Engineer: The target is a kinase from Bacillaceae: MPKKLFKKKTITEKDVAKYSVIGDGSDGIVYQISSKKCVKLFFKEETCKLELRGLKAGKSSLALPKLYEYGDNYIVSEYIEGISLARYLKRGYKIDEALTKKILFVLKEFQRIGFTRWDTDARHVLICEKTGGLKIVDHKRAFGKTRRMPIKLMNDLDKLGGVTDFLTHVKKLNPALYPDWSTYYKEQLQPRNMS

The starting nanobody, numbered sequentially rather than by an antibody scheme, is: QVQLQESGGGLVQAGGSLRLSCAASGSDFRFFDFGWYRQAPGKLRELVAAILIRGSTNYADSVKGRFTISRDNAKNTVYLQMNSLKAEDTAVYYCNAMDAHYGSDAEYWGQGTQVTVSS

Co-folded model of the target and the binder:
Amino acid sequence: MPKKLFKKKTITEKDVAKYSVIGDGSDGIVYQISSKKCVKLFFKEETCKLELRGLKAGKSSLALPKLYEYGDNYIVSEYIEGISLARYLKRGYKIDEALTKKILFVLKEFQRIGFTRWDTDARHVLICEKTGGLKIVDHKRAFGKTRRMPIKLMNDLDKLGGVTDFLTHVKKLNPALYPDWSTYYKEQLQPRNMS
Amino acid sequence: QVQLQESGGGLVQAGGSLRLSCAASGSDFRFFDFGWYRQAPGKLRELVAAILIRGSTNYADSVKGRFTISRDNAKNTVYLQMNSLKAEDTAVYYCNAMDAHYGSDAEYWGQGTQVTVSS
């Protein structure tokens, strides 16, 4: 059976001091344990609990990192080697039809696994280097306020210069989604871009 | 945290060459990818070239074959070698660094260096 890496419910920076930091944000610090695993040490147990709920709900989904171990203030999960969608676009790569199809798959997976929020930040969408598949990190808001349209993602894509390409591909790949998402763009984003 | 200082700009005749440098300080250079951007008067800022933390590069179509981006991790410096310069390359060139750590959206800009290509 899998051996637990940590023997306590709560860990401190001393417990992870030997590992390299690979993430540092408002919620906690991410350390790389191995080529396959990382641990997030959360600043607040409340946030850890919210993230864990999302990862448990998505245990069978390819759109989420595998969950290996957890305590009250830490989560050990799959290390995703890749580039975020935000960095990908900032560095001049484009959203093509294949990438749009993968994004739509992710959003459908959020629905299937019972998330109430079908949205994500572009910086939390990781493009796996080896497979080209998408894995989404940061699930503390997975069961927050209901959201059935990827508003934050479209806002991020607009800032990064990818939203019109994305919507063009959505029209082709899933025309049922296009009217509402296109209307959001035209009414909320496009006027700000016309300044 | 991160400070970027561009250098190497100036006035050059069409067909000539310049090498831009971007010196980075204040953080671990190996965890950042970099881009060179340019902005001509009255135009939107555009990506010229990018280099990722593992060395992969990307170029705008308008500069492919003429410009080369590189990085020297020992010197904490990113370079843009610009050959066969054209009048259309006249712009302020900016260095940009993005933090590649998980979940980061940290982004840093230099102050820019002017490149002017005369005919």

Analyst: Every structure and effect on binding here comes from computation, not experiment.

Engineer: The first variant changes the binder's CDR2: arginine 54 to lysine and asparagine 58 to aspartate. Arg54 forms salt bridges with target Glu81 and Glu129, while Asn58 hydrogen-bonds to target Arg91's backbone and rests against Tyr93. Is predicted binding enhanced?

Analyst: No, greatly diminished, with no reliable pose. Lysine's shorter reach or the new charge at 58 could be responsible. The starting design remains the incumbent.

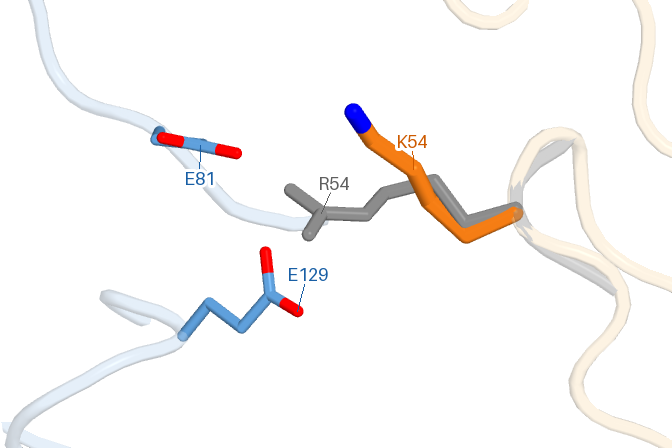
Arginine 54 to lysine overlaid on the incumbent's pose near target Glu81 and Glu129, with old side chains gray, new ones orange and target residues blue. Only one of the repeated predictions is pictured each time, with dashes for its possible hydrogen bonds; only those that persist from model to model count as bonds in the text.

Engineer: Next come aspartate 33 to glutamate and glycine 35 to asparagine in CDR1, alanine 50 to aspartate in CDR2, and aspartate 99 to methionine in CDR3. Asp33 pairs with target Arg87 and Arg91. Ala50 contacts Arg91, Gly35 grazes it, and Asp99 grazes Arg87. Would this outcompete the incumbent?

Analyst: No, it is predicted to lose badly, without a credible complex. Larger side chains may crowd target Arg91, even when their charge complements it.

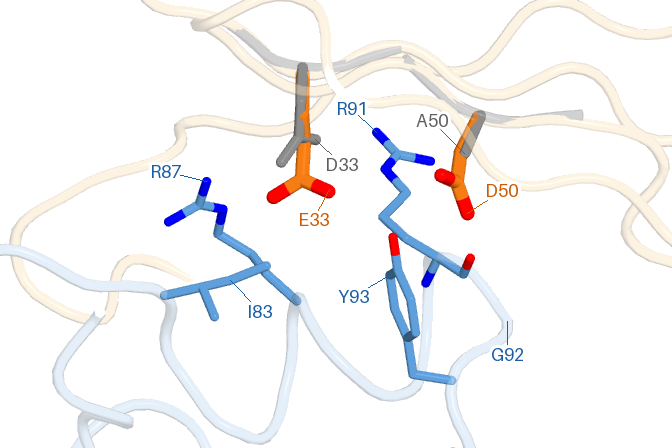
Aspartate 33 to glutamate and alanine 50 to aspartate, overlaid on the incumbent's pose near target Arg87 and Arg91.

Engineer: Take glycine 35 to tryptophan with, in CDR3, histidine 101 to tryptophan, glycine 103 to glutamate and serine 104 to lysine. Gly35 skims target Arg91, His101 contacts Ile22, Gly103's backbone bonds to Arg123, and Ser104 brushes that arginine. Tighter or looser?

Analyst: Much looser, by prediction, and the placement is uncertain. Every edit adds bulk, so crowding is plausible.

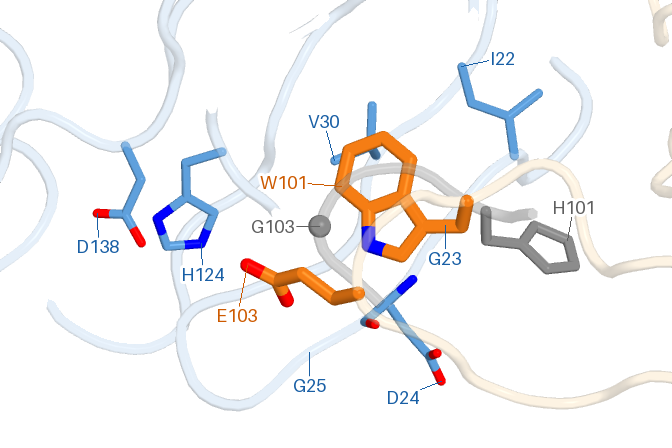
Histidine 101 to tryptophan and glycine 103 to glutamate near target Ile22, Gly23 and His124.

Engineer: What would you expect from glycine 35 to asparagine, asparagine 58 to phenylalanine, asparagine 96 to isoleucine and tyrosine 102 to alanine? Gly35 borders target Arg91, and Asn58 and CDR3's Asn96 hydrogen-bond to it. Tyr102 lies against target Tyr79, Ile80 and Leu126.

Analyst: Expect far weaker binding, with no dependable pose. Removing both polar partners of Arg91 and a large ring probably strips away too much.

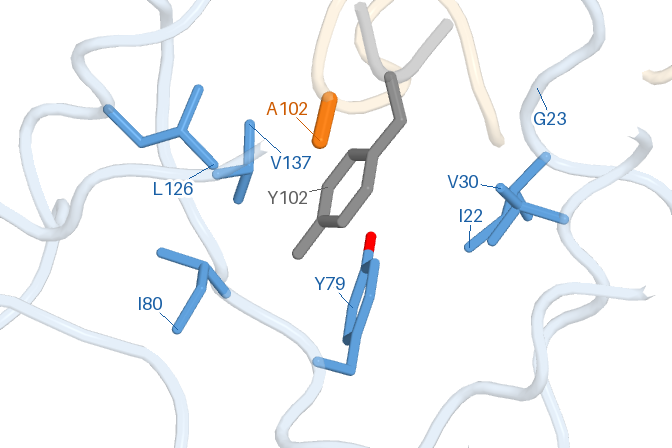
Tyrosine 102 to alanine near target Ile22, Tyr79, Ile80 and Leu126.

Engineer: Consider histidine 101 to leucine and glycine 103 to aspartate, at the positions touching target Ile22 and Arg123 respectively. Is this a better binder?

Analyst: No, they're predicted to be on par, so the incumbent stays. Leu101 contacts target Ile22 and Gly23. Asp103 forms a salt bridge with Arg123 and a hydrogen bond with His124, but approaches target Asp27 and Asp138, whose repulsion may cancel the gain.

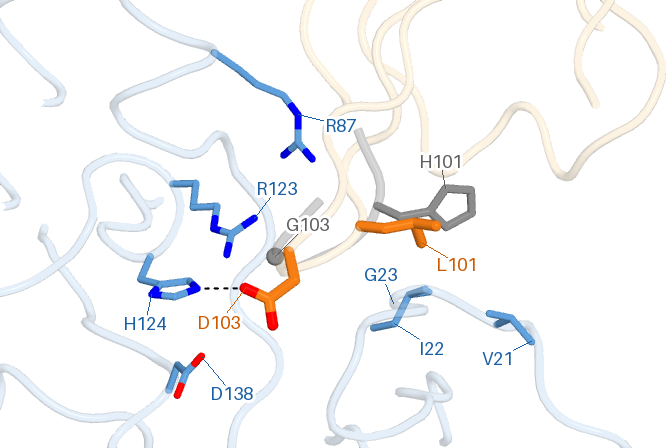
Histidine 101 to leucine and glycine 103 to aspartate near target Ile22, Arg123 and His124.

Engineer: Describe the change in predicted affinity from aspartate 33 to glycine and leucine 52 to valine. Asp33 holds target Arg87 and Arg91, and CDR2's Leu52 touches Ile83 and Arg91.

Analyst: It falls steeply, and no convincing pose emerges. Glycine cannot form salt bridges and valine has less reach, so both may loosen the grip on Arg91.

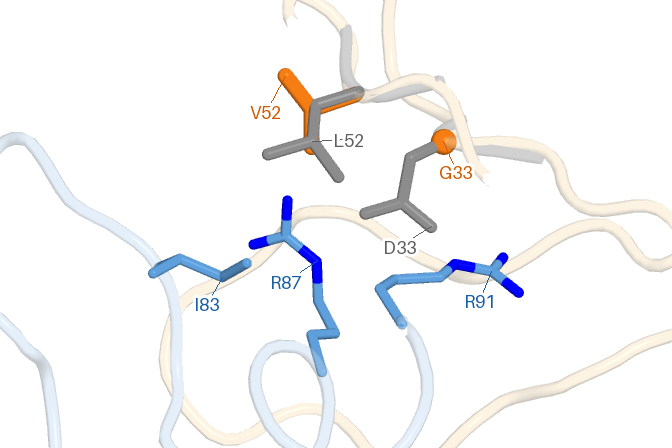
Aspartate 33 to glycine and leucine 52 to valine, overlaid on the incumbent's pose near target Ile83, Arg87 and Arg91.

Engineer: Is predicted binding enhanced by aspartate 33 to glutamate alone, at that same contact with target Arg87 and Arg91?

Analyst: No, sharply diminished, with no trustworthy pose. The charge is unchanged, so the extra methylene probably misplaces the carboxylate. This edit could by itself explain the earlier loss that included it.

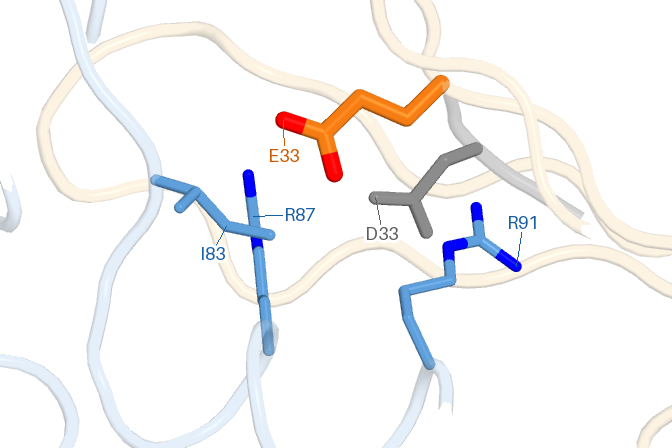
Aspartate 33 to glutamate near target Ile83, Arg87 and Arg91.

Engineer: In CDR3, take methionine 98 to glutamate, glycine 103 to glutamine, aspartate 105 to tyrosine and glutamate 107 to aspartate. Met98 lies against target Arg87, Lys90 and Arg91. Gly103 and Asp105 engage Arg123, and Glu107 pairs with Lys90. Would this outcompete the incumbent?

Analyst: No, it would plausibly lose heavily, and its position is unresolved. Removing one acid and shortening another may disrupt their salt bridges, though no edit is isolated.

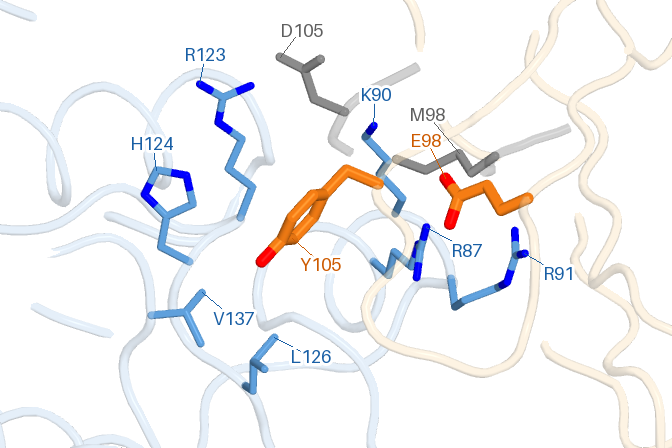
Methionine 98 to glutamate and aspartate 105 to tyrosine near target Arg87, Lys90, Arg91 and Arg123.

Engineer: Tighter or looser after phenylalanine 34 to leucine and asparagine 96 to proline? CDR1's Phe34 only brushes target Arg91, while Asn96 hydrogen-bonds to it.

Analyst: Far looser in the prediction, with no settled pose. Proline loses that side-chain bond and constrains the backbone, and replacing Phe34 may disturb the nanobody's own packing.

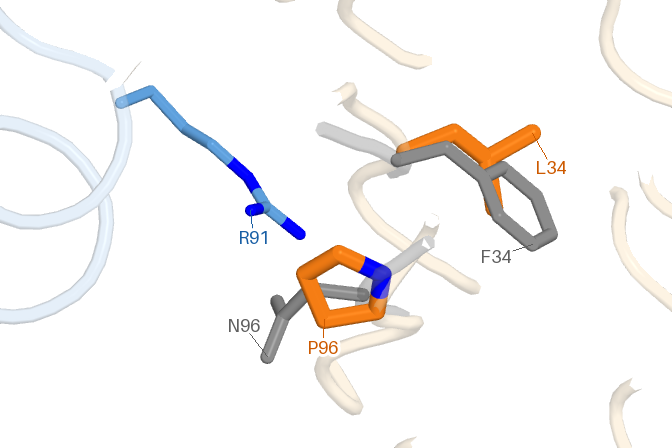
Asparagine 96 to proline and phenylalanine 34 to leucine, overlaid on the incumbent's pose near target Arg91.

Engineer: What would you expect from phenylalanine 34 to leucine with glycine 35 to aspartate? Both original residues lightly touch target Arg91.

Analyst: Expect much weaker binding, again without a reliable complex. Such faint contacts don't explain it. Every replacement of Gly35 has accompanied a large loss, suggesting little room there, but none comes alone.

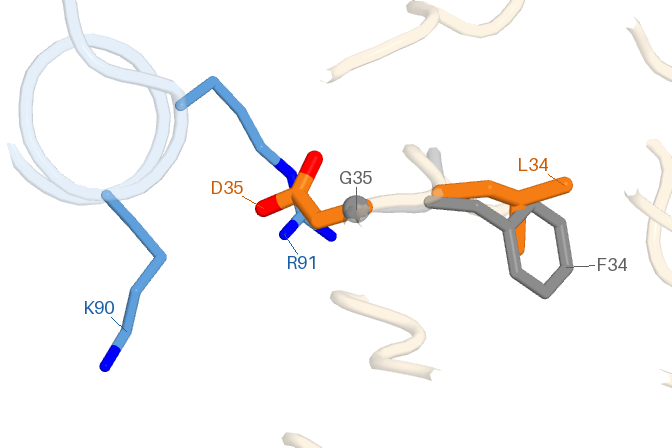
Glycine 35 to aspartate and phenylalanine 34 to leucine, overlaid on the incumbent's pose near target Lys90 and Arg91.

Engineer: Now take phenylalanine 31 to isoleucine in CDR1, arginine 54 to leucine, histidine 101 to leucine and tyrosine 102 to phenylalanine. Phe31 grazes target Val21, Arg54 pairs with Glu81 and Glu129, and His101 touches Ile22. Tyr102 bonds to the backbones of Ile22 and Ile80. Is this a better binder?

Analyst: Yes, it's predicted to be better and becomes the incumbent. Ile31 meets target Ile22, Leu101 shifts to Tyr79 and Gly82, and Phe102 nestles among Ile22, Val30, Cys38, Leu126 and Val137. Leu54 rests against both glutamates, while the binder's backbone at 53 to 55 bonds to Glu129. Nonpolar packing and backbone bonds apparently outweigh the lost salt bridges, though the edits share the credit.

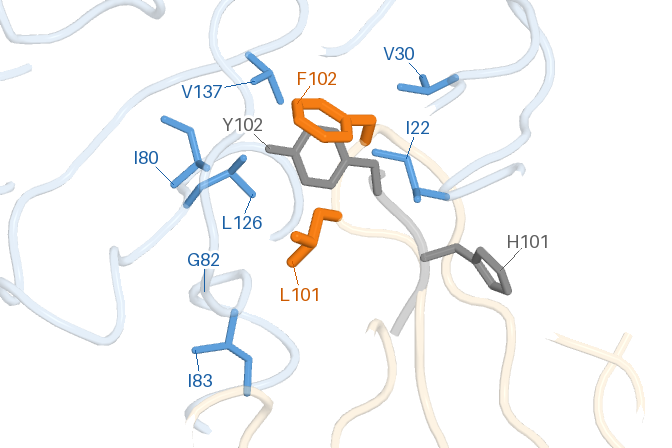
Tyrosine 102 to phenylalanine and histidine 101 to leucine near target Ile22, Val30, Gly82 and Leu126.

Engineer: From there, describe the change in predicted affinity from aspartate 99 to asparagine and glycine 103 to aspartate. Their backbones currently bond to target Arg87 and Arg123 respectively.

Analyst: It rises, and both edits carry forward. Asn99 adds a hydrogen bond to target Ile22's backbone, probably because an amide can donate where a carboxylate cannot. Asp103 settles against Arg123, although binder Asp105 loses its salt bridge there. Asp103 earlier appeared in a tie, so context may matter.

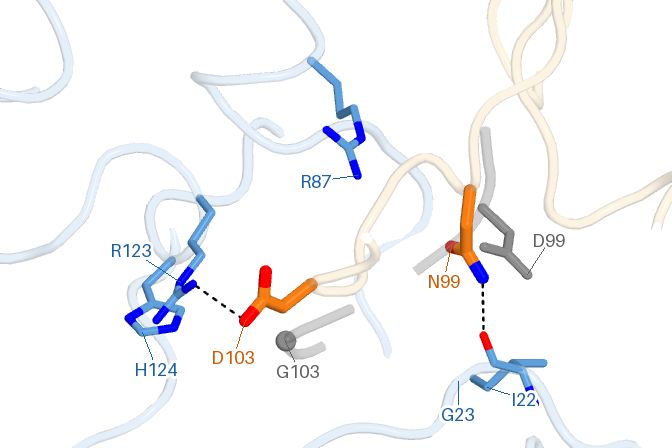
Glycine 103 to aspartate and aspartate 99 to asparagine near target Ile22, Arg87 and Arg123.

Engineer: Next are aspartate 28 to serine in CDR1, phenylalanine 34 to tryptophan, leucine 52 to lysine and serine 104 to tryptophan. Asp28 skims target Ser20 and Phe34 skims Arg91. Leu52 contacts Ile83, Tyr93 and Glu129, and Ser104's backbone bonds to Arg87. Is predicted binding enhanced?

Analyst: No, severely diminished, with no credible pose. Lysine puts charge on a partly nonpolar patch, and the tryptophans may not fit.

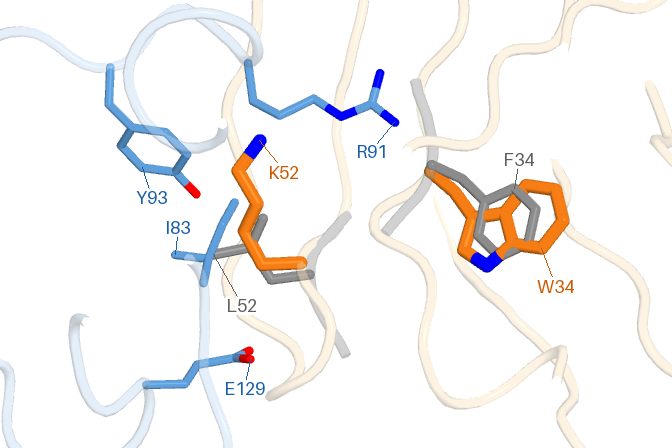
Leucine 52 to lysine and phenylalanine 34 to tryptophan, overlaid on the incumbent's pose near target Ile83, Arg91 and Tyr93.

Engineer: Would leucine 52 to arginine with leucine 54 to arginine outcompete the incumbent? Both leucines touch target Glu129, with Leu52 also against Ile83 and Tyr93, and Leu54 against Glu81 and Lys130.

Analyst: No, it is predicted to lose by far, without a dependable placement. The starting design accommodates Arg54, so suspicion falls more on Arg52, which may spoil the nonpolar packing.

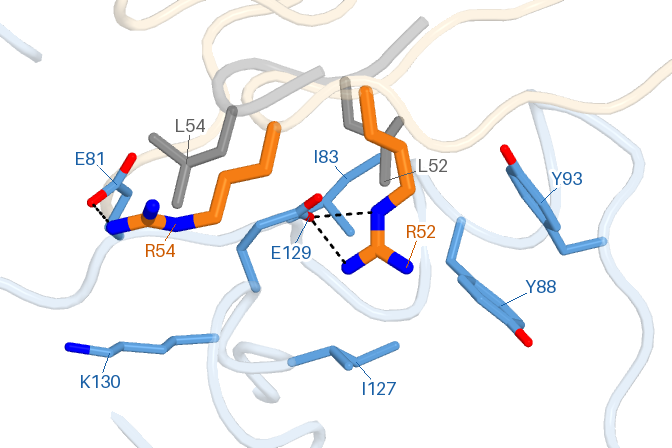
Leucine 52 to arginine and leucine 54 to arginine near target Glu81, Ile83, Tyr93 and Glu129.

Engineer: Tighter or looser after serine 56 to arginine and methionine 98 to glutamate? CDR2's Ser56 hydrogen-bonds to target Glu129, and Met98 spans Arg87, Lys90 and Arg91.

Analyst: Neither, really, as modelled, so the incumbent stands. Arg56 still bonds to Glu129 and reaches target Tyr93, while Glu98 keeps only Arg87. Neither forms a salt bridge, and gains and losses may balance.

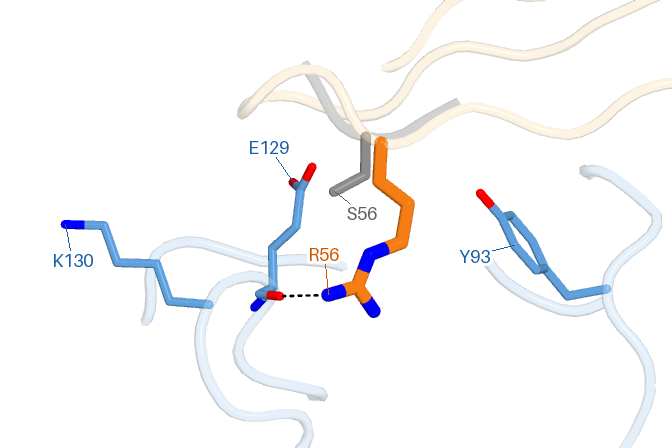
Serine 56 to arginine near target Tyr93, Glu129 and Lys130.

Engineer: What would you expect from leucine 54 to tyrosine and alanine 100 to threonine? Leu54 contacts target Glu81, Glu129 and Lys130. CDR3's Ala100 touches Ile83 and bonds backbone to backbone with Ser84.

Analyst: Expect weaker binding. Tyr54 loses Lys130, Thr100 trades Ile83 and Ser84 for Arg87, and binder Ile53 leaves target Glu81 and Gly82. The larger side chains probably unseat the loops.

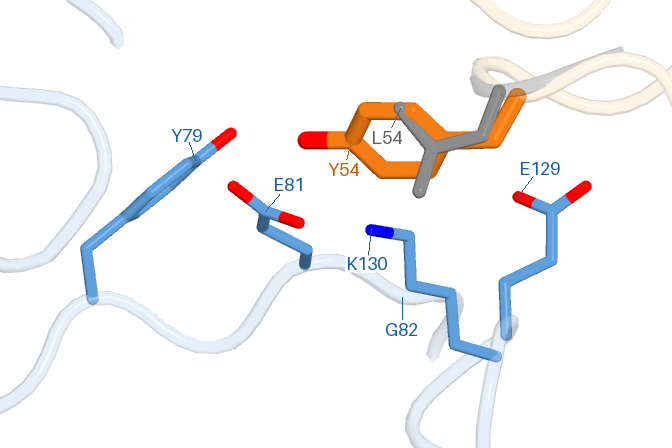
Leucine 54 to tyrosine near target Glu81, Glu129 and Lys130.

Engineer: Is the variant with aspartate 28 to glutamine and isoleucine 53 to threonine a better binder? Asp28 grazes target Ser20, while CDR2's Ile53 lies against Glu81 and Gly82 and bonds through its backbone to Glu129.

Analyst: No, it's predicted to be much poorer. Gln28 stays peripheral. Thr53 hydrogen-bonds to Glu129 but gives up the packing, and binder Leu101 loses target Ile83. A polar bond seems a poor substitute for isoleucine's fit.

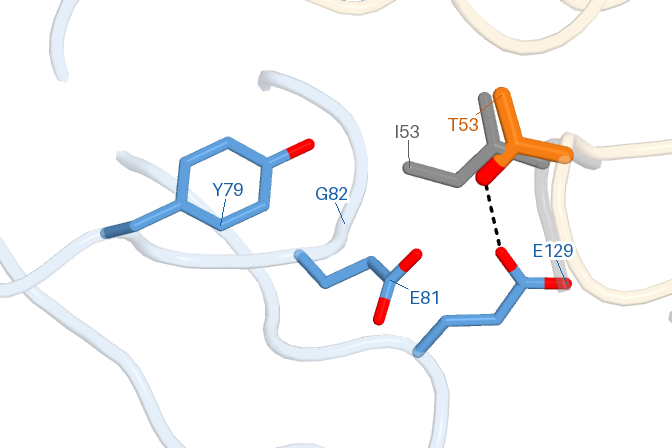
Isoleucine 53 to threonine near target Glu81, Gly82 and Glu129.

Engineer: Describe the change in predicted affinity from methionine 98 to glutamine alone. Met98 still lies against target Arg87, Lys90 and Arg91.

Analyst: It rises, and the edit is kept. Gln98 contacts and hydrogen-bonds to Arg87, and binder Asp33 regains its salt bridge there, although Tyr37 loses its bond to target Lys90. The amide probably suits this charged surface. Glu98 makes no such hydrogen bond, but appears only alongside other edits.

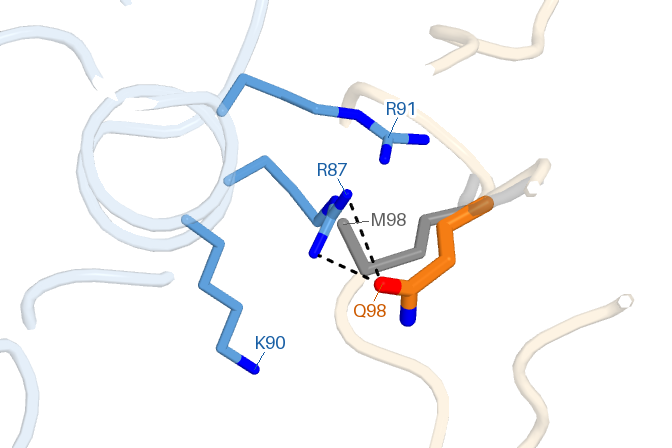
Methionine 98 to glutamine near target Arg87, Lys90 and Arg91.

Engineer: Which design is best overall?

Analyst: That last variant, predicted to bind far better than the start. It carries Ile31, Leu54, Gln98, Asn99, Leu101, Phe102 and Asp103: QVQLQESGGGLVQAGGSLRLSCAASGSDFRIFDFGWYRQAPGKLRELVAAILILGSTNYADSVKGRFTISRDNAKNTVYLQMNSLKAEDTAVYYCNAQNALFDSDAEYWGQGTQVTVSS

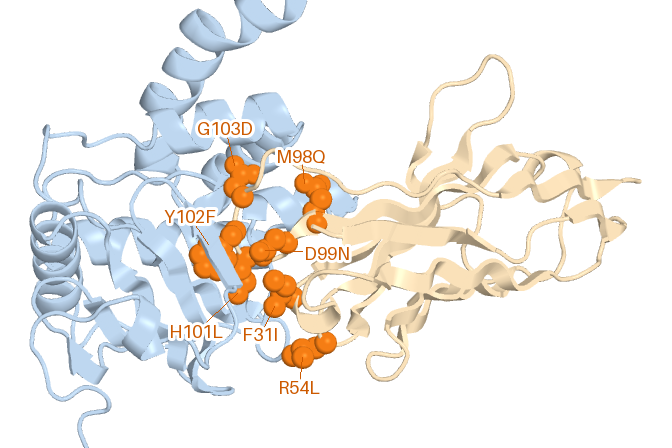
The final complex, with the target pale blue, the binder pale orange and side chains differing from the start as orange spheres.

Engineer: What does this target want from a binder?

Analyst: At the target's helical Arg87 and Arg91, the predictions favor a short acid at binder position 33 and amides at 58, 96 and 98, with framework Tyr37 and Leu47 supporting Arg91. Around target Glu81, Ile83 and Glu129, they favor aliphatic side chains at 52 to 54, with the CDR2 backbone supplying hydrogen bonds. The patch around target Ile22, Val30 and Leu126 suits nonpolar Ile31, Leu101 and Phe102, flanked by Asn99 bonding to Ile22's backbone and Asp103 pairing with Arg123.

They clearly disfavor lengthening Asp33. With less certainty, because those edits come in groups, they argue against replacing Phe34, enlarging Gly35, Ala50 or Ala100, putting positive charge at 52, or making 53 polar.